Nanobody mutations against a prenyltransferase

A tryptophan, set among tyrosines and other ring-shaped side chains, marks a largely helical patch on the target, a prenyltransferase or one domain of it. The binder is a nanobody (VHH). All structures and binding effects described here come from computation, not measurement.

Target sequence: MDREKLIETLRKASPAHGDYETNILNGAYDNNWPVWYAAYVVGVLGMEAIKPAKLTRLLIEAYEEHQKQNPDADWPTFYADYIINNLT

Starting nanobody: QVQLVESGGGVVQAGGSLRLSCAASGSIDYILEMAWYRQAPGNVRRLVAAIRSGSGSPNYEDSVRGRFTISRDNAENTVSLQMNSLKPEDTAIYYCNVLHYSSGPPVYENSWGQGTQVTVSS

A model of the two together, with the target as the first chain:
Amino acid sequence: MDREKLIETLRKASPAHGDYETNILNGAYDNNWPVWYAAYVVGVLGMEAIKPAKLTRLLIEAYEEHQKQNPDADWPTFYADYIINNLT
Amino acid sequence: QVQLVESGGGVVQAGGSLRLSCAASGSIDYILEMAWYRQAPGNVRRLVAAIRSGSGSPNYEDSVRGRFTISRDNAENTVSLQMNSLKPEDTAIYYCNVLHYSSGPPVYENSWGQGTQVTVSS
Repeated sequence: MDREKLIETLRKASPAHGDYETNILNGAYDNNWPVWYAAYVVGVLGMEAIKPAKLTRLLIEAYEEHQKQNPDADWPTFYADYIINNLT
Repeated sequence: QVQLVESGGGVVQAGGSLRLSCAASGSIDYILEMAWYRQAPGNVRRLVAAIRSGSGSPNYEDSVRGRFTISRDNAENTVSLQMNSLKPEDTAIYYCNVLHYSSGPPVYENSWGQGTQVTVSS
């Protein structure tokens, strides 16, 4: 999995998700954001890169670790590194 | 790590006009709403006007409806407030407010400007 491509995809996913919350959810908070982000990333990178359920779990874990370890770190970089380091 | 830069305040005579501007910069993933608030001495900060992303009309405080116009430039992440037919009661510190993502999904944050003084003399 290409680290720089994953970082770029995650960075673009956030504004795309904001549009989804605004225009589809009428401004409501999306409690299922990890599923939405996983689907977005798989859609950009291809289904052979990672299974959606595994990516959903890794996104939840990356969120928790980012908040615990270094909430000021650039989140797409932190998430990408966490995902790559935990693919197995 | 969102920075808001306000400009356009000053002293103006009653009946005059001012245009406030606020540019948002820094680590901004998505802006949900941009707004102007004001606070007169001894009073609480109150909403003046707000504009959300997506569809819908801007929201205005009753006392400014028809006199003030809020607009936003999504390309520059800038919100403006055109203030016409100014009255002495419009005298206040005006604050820019932005509701946004900046720390990753799903964290919403409010950021505030430092405030800009508007003084309307009779």

Residues are numbered sequentially along each chain, not by an antibody scheme. Every mutation is in the nanobody, and each candidate is built on, and compared with, the best design so far. The starting design has no reliably predicted position on the target.

1. Problem: Is the D29->N candidate a stronger binder than the starting design? Solution: No, it is predicted to be weaker. The mutation removes a negative charge from CDR1 while keeping the side chain's size. Neither version docks convincingly, so contacts cannot explain the drop.

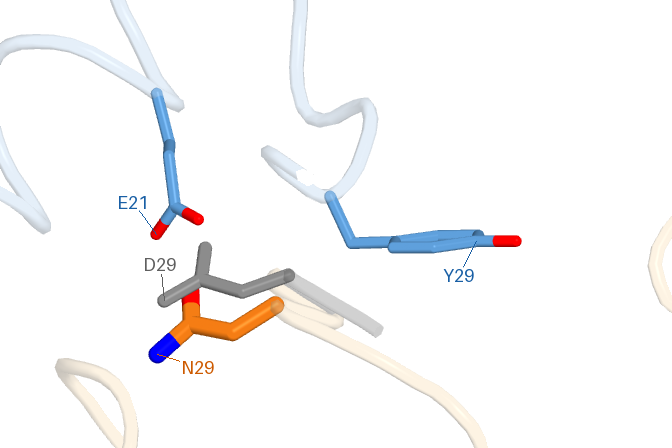
D29->N near target E21 and Y29, with the old binder laid onto the new pose, the old side chain gray, the new one orange and target residues blue. Each close-up shows one of several predicted models, with close polar atoms joined by dashes; only those that persist from model to model count as bonds in the text.

2. Problem: Do S102->T, S103->N and P105->I improve or worsen binding? Solution: They worsen it, by prediction. CDR3 gains bulk and loses a rigid proline, but its placement stays uncertain and no single mutation can be blamed.

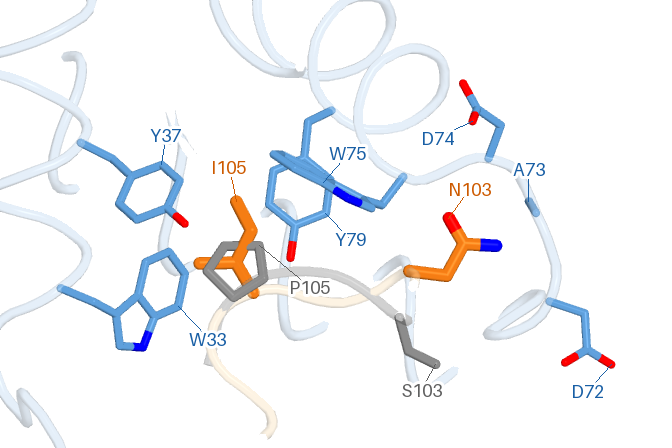
P105->I and S103->N, with target W33, Y37, W75 and Y79.

3. Problem: Is the candidate with Y30->R, G104->V and P105->A worth pursuing? Solution: No, it is expected to bind worse. A CDR1 aromatic ring becomes a positive side chain, and CDR3 loses its glycine-proline pair, a common feature of turns. There is no dependable pose to interpret.

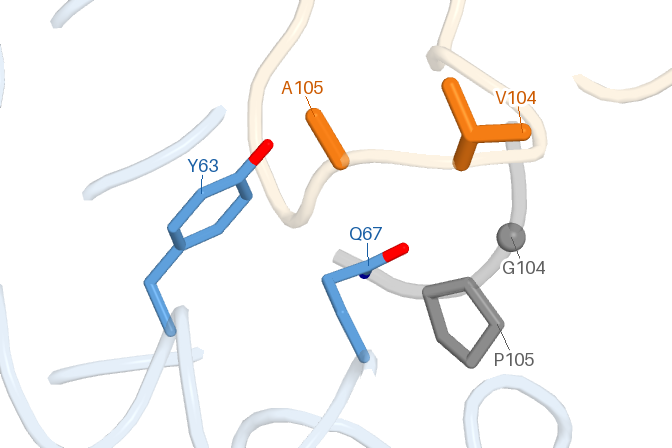
P105->A and G104->V near target Y63 and Q67, with the old binder laid onto the new pose.

4. Problem: Is the candidate with S103->F, G104->M and P105->Y worth synthesizing for tighter binding? Solution: No, the prediction is weaker binding. Large, mostly hydrophobic side chains at the CDR3 tip might seem to suit an aromatic patch, yet the nanobody finds no settled position.

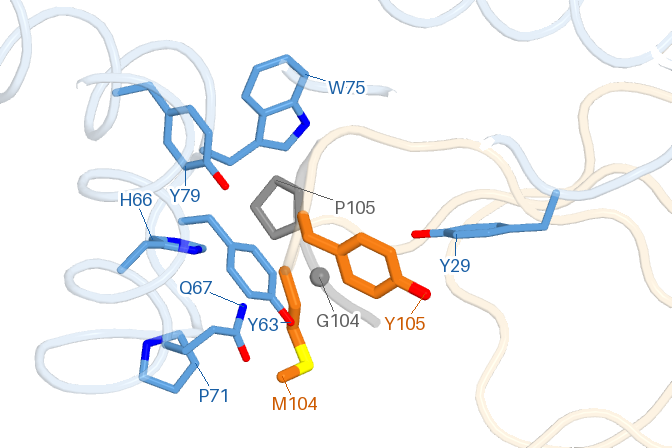
P105->Y and G104->M, with target Y63, H66, W75 and Y79.

5. Problem: Does Y101->N make a stronger binder than the best design so far? Solution: No, a weaker one in the model. A short, neutral amide replaces a CDR3 ring. With docking uncertain before and after, the cause is unclear.

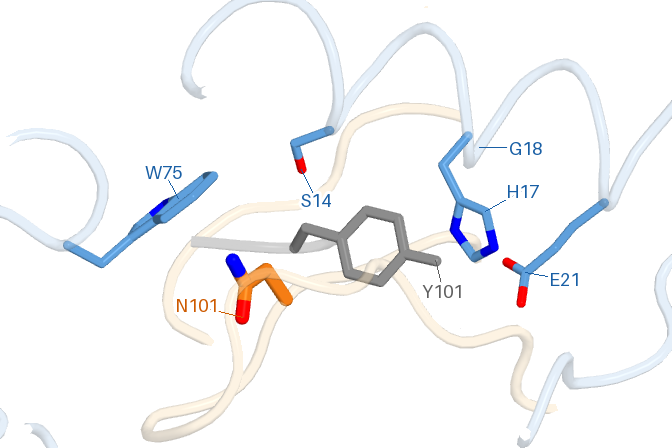
Y101->N, with target S14, H17, G18 and E21.

6. Problem: Can you tell me whether D29->R, S102->T and P106->L help or hurt? Solution: Together they hurt predicted binding. They reverse a CDR1 charge, add a methyl group in CDR3 and replace a proline there, without producing a credible complex.

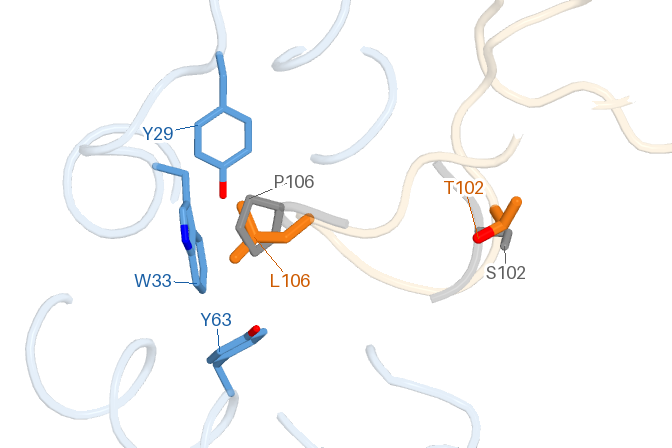
P106->L and S102->T, with target Y29, W33 and Y63.

7. Problem: Is the candidate with R52->G, Y101->W and Y108->T worth pursuing? Solution: No, its computed binding is worse. CDR2 loses a long positive side chain, while CDR3 enlarges one ring and gives up another. The modelled placement is too doubtful to show which matters.

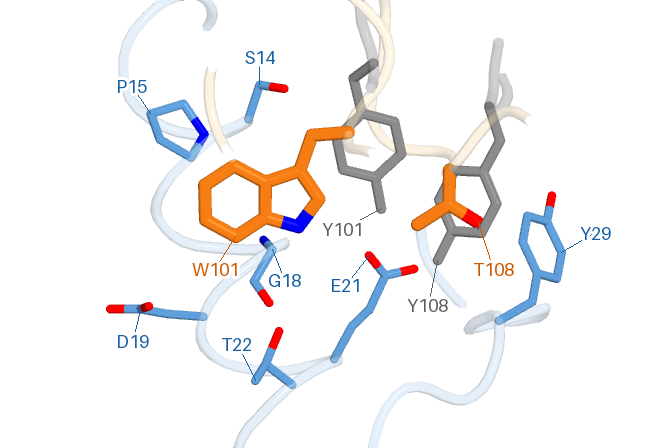
Y101->W and Y108->T, with target S14, G18, E21 and Y29.

8. Problem: Would D29->E, S102->I and G104->R justify synthesis if my goal is tighter binding? Solution: No, they are expected to weaken it. The CDR1 acid grows longer and CDR3 gains hydrophobic bulk and a positive charge, but no trustworthy contacts emerge. The starting design stays the best so far.

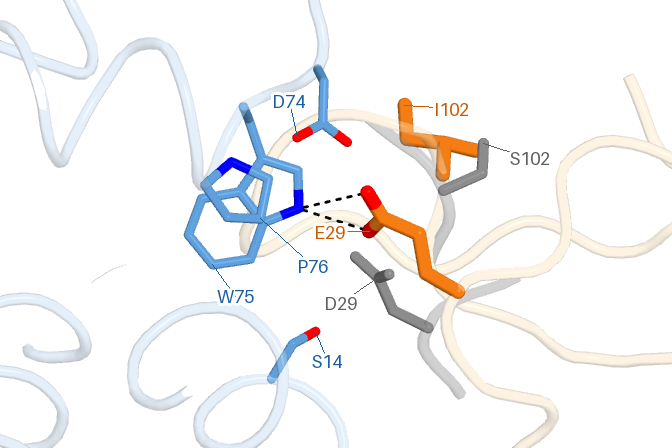
D29->E and S102->I, with target S14, D74, W75 and P76.

9. Problem: Is the Y101->K candidate a stronger binder than the best design so far? Solution: Yes, it is predicted to be far stronger. The nanobody now takes up a defined position, with K101 in CDR3 hydrogen bonding to target H17 and forming a salt bridge with target E21. A long, flexible side chain ending in a positive amine probably suits this polar spot better than tyrosine or the short asparagine. K101 is carried forward.

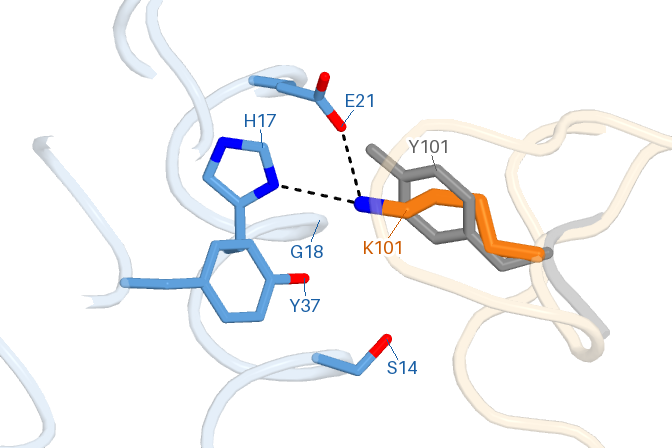
Y101->K, with target S14, H17, E21 and Y37.

10. Problem: Do L32->R, P106->A and V107->T improve or worsen binding? Solution: They improve it greatly in the prediction. In CDR1, L32 has no lasting contact, whereas R32 reaches target T22 and G27. In CDR3, P106 rests against target W33 and Y63, and A106 lies against target Y29 and W33 instead. T107 gives up the valine's faint contact with target Y63 and Q67.

Nanobody K101 also shifts, trading its salt bridge for hydrogen bonds to target Y37 and the backbone of target S14, and nanobody Y108 leaves target Y29. The loops may be seating better overall, though no one mutation can take the credit. All three are kept.

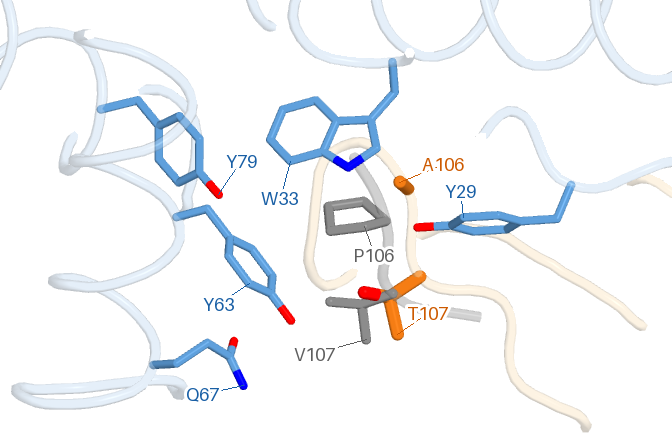
P106->A and V107->T, with target Y29, W33, Y63 and Q67.

11. Problem: Is the candidate with Y30->W, E33->S and S103->T worth pursuing? Solution: Yes, it is modelled to bind better. W30 in CDR1 covers target P15, G18 and D19 as the tyrosine does, but lacks its hydrogen bonds to target T22 and the G18 backbone. A broader ring may suit the flat surface that a glycine leaves on a helix.

Nanobody position 33 makes no steady contact either way, and position 103 still only grazes target H66 and W75. Elsewhere, the backbone of nanobody A106 gains a hydrogen bond to target Y29, and nanobody Y108 returns to that ring. The gain belongs to the set, and all three are carried forward.

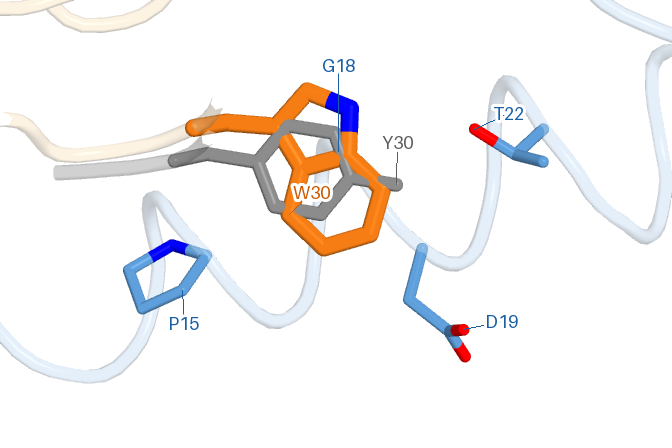
Y30->W, with target P15, G18, D19 and T22.

12. Problem: Is the candidate with G54->P, G104->E and A106->V worth making for tighter binding? Solution: No, it is expected to bind far worse. P54 in CDR2 loses a slight contact with target T22. E104 gains a hydrogen bond to target Q67 in place of brushing target S14 and W75. V106 still lies against target Y29 and W33, but its backbone hydrogen bond to Y29 is gone.

Nanobody D29 also loses its hydrogen bond to target S14, and nanobody Y108 comes off target Y29. Replacing two flexible glycines and adding a branched side chain may distort the loops, but the effects cannot be separated.

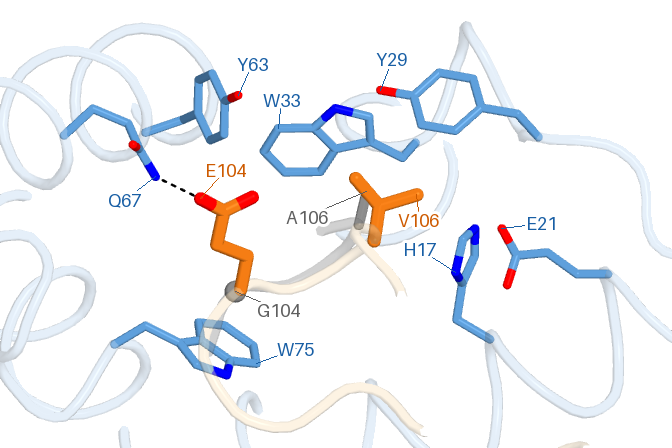
A106->V and G104->E, with target Y29, W33, Q67 and W75.

13. Problem: Is the G54->A candidate stronger than the best design so far? Solution: No, its predicted binding is about equivalent. The glycine skims target T22, and the alanine skims target T22 and N23. This CDR2 position seems to lie at the rim, where a methyl group matters little. G54 stays.

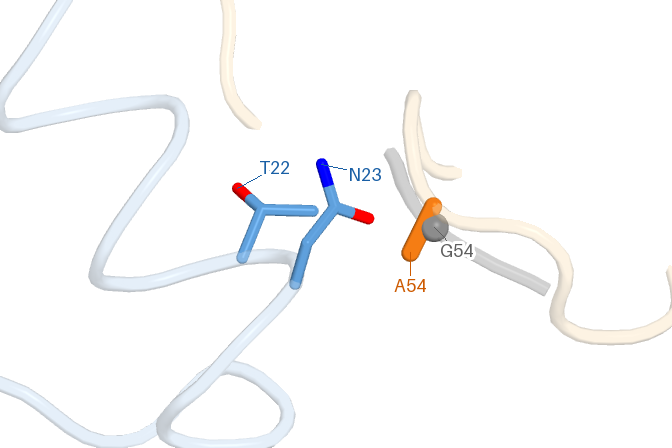
G54->A, with target T22 and N23.

14. Problem: Does A106->S improve or worsen binding? Solution: Neither; the prediction looks neutral. Serine keeps the backbone hydrogen bond to target Y29 and the packing against target Y29 and W33, and its hydroxyl adds a hydrogen bond to Y29. That bond may only repay the cost of taking the hydroxyl out of water. A106 stays.

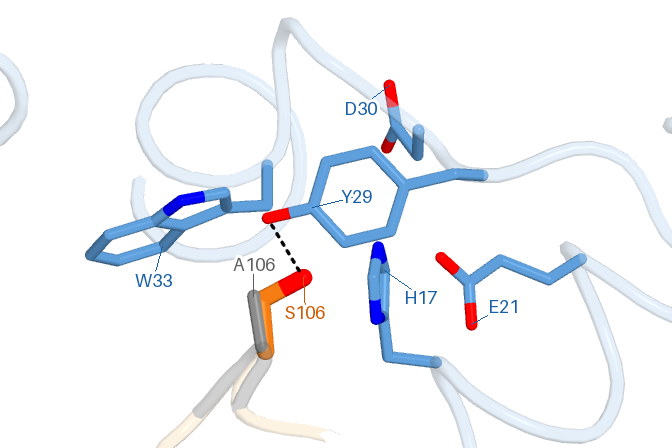
A106->S, with target Y29, D30 and W33.

15. Problem: Is the Y108->P candidate worth pursuing? Solution: No, computed binding is far worse. Y108 in CDR3 hydrogen bonds to target E21 and packs against target E21 and Y29. With proline, the whole nanobody loses its defined position. Proline has neither the aromatic ring nor the hydroxyl, and it restricts the backbone, so any of these could be responsible.

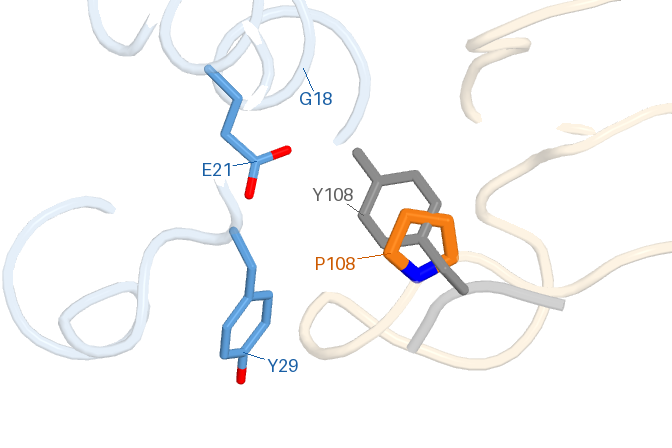
Y108->P, with target G18, E21 and Y29.

16. Problem: Is G104->K worth synthesizing if my goal is tighter binding? Solution: No, it is predicted to bind worse. The glycine lightly touches target S14 and W75, whereas lysine packs against target Q67 and hydrogen bonds to it. Nanobody W30 gains packing and a hydrogen bond with target T22, while nanobody Y108 slips off target Y29. The added contacts do not account for a decline; the CDR3 turn may depend on glycine's backbone freedom.

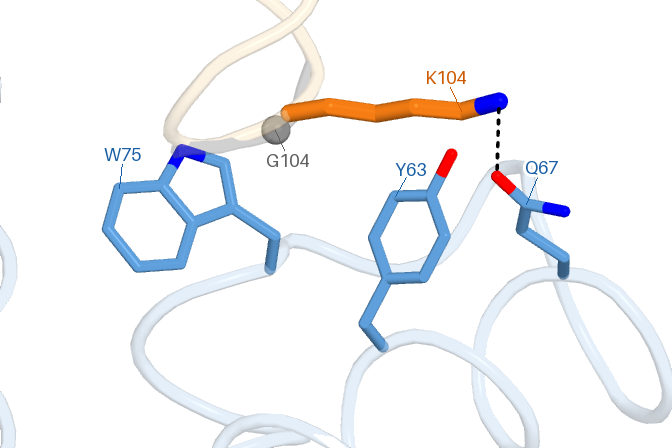
G104->K, with target Y63, Q67 and W75.

17. Problem: Do D29->N, R32->N and P105->T give a stronger binder than the best design so far? Solution: No, a far weaker one in the model. Each removes a residue that is in contact. D29 hydrogen bonds to target S14 and W75, and R32 to the backbone of target G27. P105 nestles among target W33, Y37, W75 and Y79, its backbone hydrogen bonded to Y37. The candidate no longer docks reliably, and the loss cannot be pinned on one mutation.

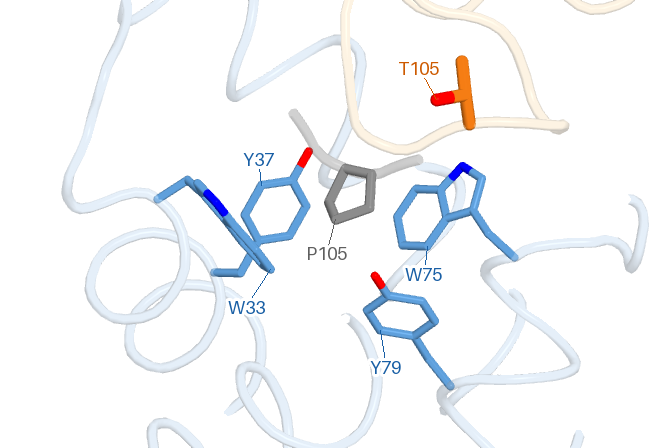
P105->T with target W33, Y37, W75 and Y79, the candidate laid onto the earlier design's pose.

18. Problem: Can you tell me whether P105->Q helps or hurts? Solution: It hurts predicted binding severely. This mutation alone leaves the nanobody without a dependable pose. Proline's compact, nonpolar ring probably fits the pocket of target W33, Y37, W75 and Y79 while holding the loop in shape. A flexible, polar glutamine is poorly suited to either job.

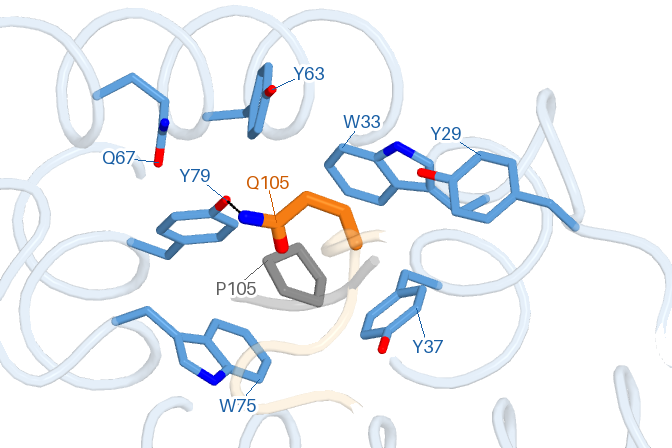
P105->Q, with target W33, Y37, W75 and Y79.

19. Problem: Is the candidate with W30->Y, K101->R and T103->S worth pursuing? Solution: No, it is expected to bind worse. Y30 regains hydrogen bonds to target T22 and the G18 backbone but no longer packs on target D19. R101 hydrogen bonds to target S14 and forms a salt bridge with target E21, yet lacks lysine's bonds to target H17 and Y37. S103 stays peripheral, near target H66, P71 and W75. Lysine's compact tip and tryptophan's wider ring may fit better, though neither is isolated here.

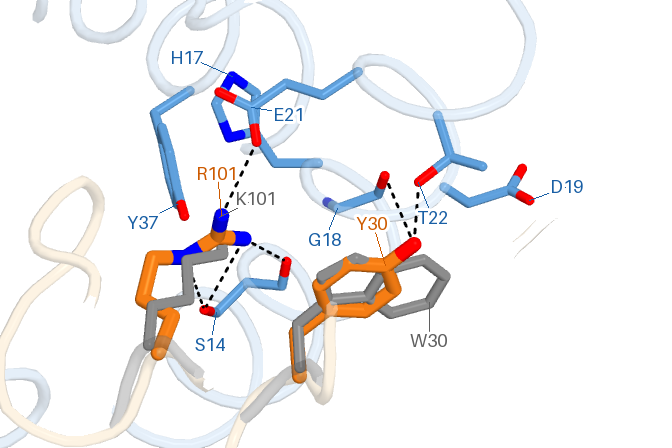
K101->R and W30->Y, with target S14, H17, G18, E21, T22 and Y37.

The best design overall is candidate 11, which carries Y30->W, L32->R, E33->S, Y101->K, S103->T, P106->A and V107->T. It has a confidently modelled interface and is predicted to bind far better than the start.

Final nanobody: QVQLVESGGGVVQAGGSLRLSCAASGSIDWIRSMAWYRQAPGNVRRLVAAIRSGSGSPNYEDSVRGRFTISRDNAENTVSLQMNSLKPEDTAIYYCNVLHKSTGPATYENSWGQGTQVTVSS

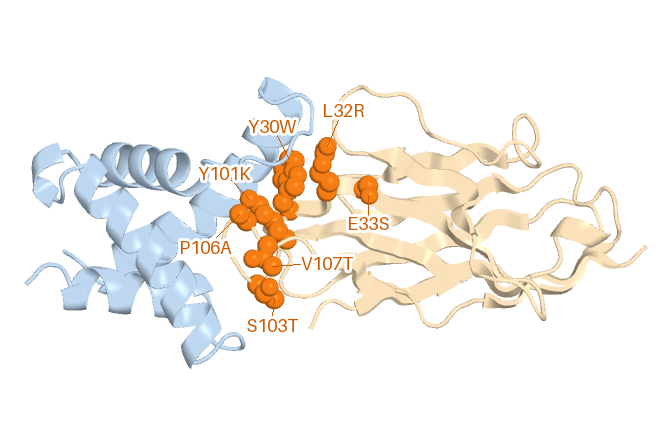
The final complex, with the target pale blue, the binder pale orange and side chains that differ from the start as orange spheres.

What does this target want from a binder? The predictions favor a CDR3 with lysine at 101 reaching target S14, H17 and Y37, proline at 105 in the aromatic pocket, and tyrosine at 108 against target E21 and Y29. Single mutations support each of these. They also favor glycine at 104 and a small residue, alanine or serine, at 106 beside target Y29 and W33.

With less direct evidence, they favor aspartate at 29 for target S14 and W75, tryptophan at 30 over target P15, G18 and D19, and arginine at 32 reaching target G27. Nanobody S53 adds a hydrogen bond to target T22, though it is never varied.

The predictions argue against long side chains at 104, polar replacements for P105 and proline at 108. They also caution against choosing a mutation only because it adds a hydrogen bond or salt bridge, since several candidates gain one with no improvement in computed binding.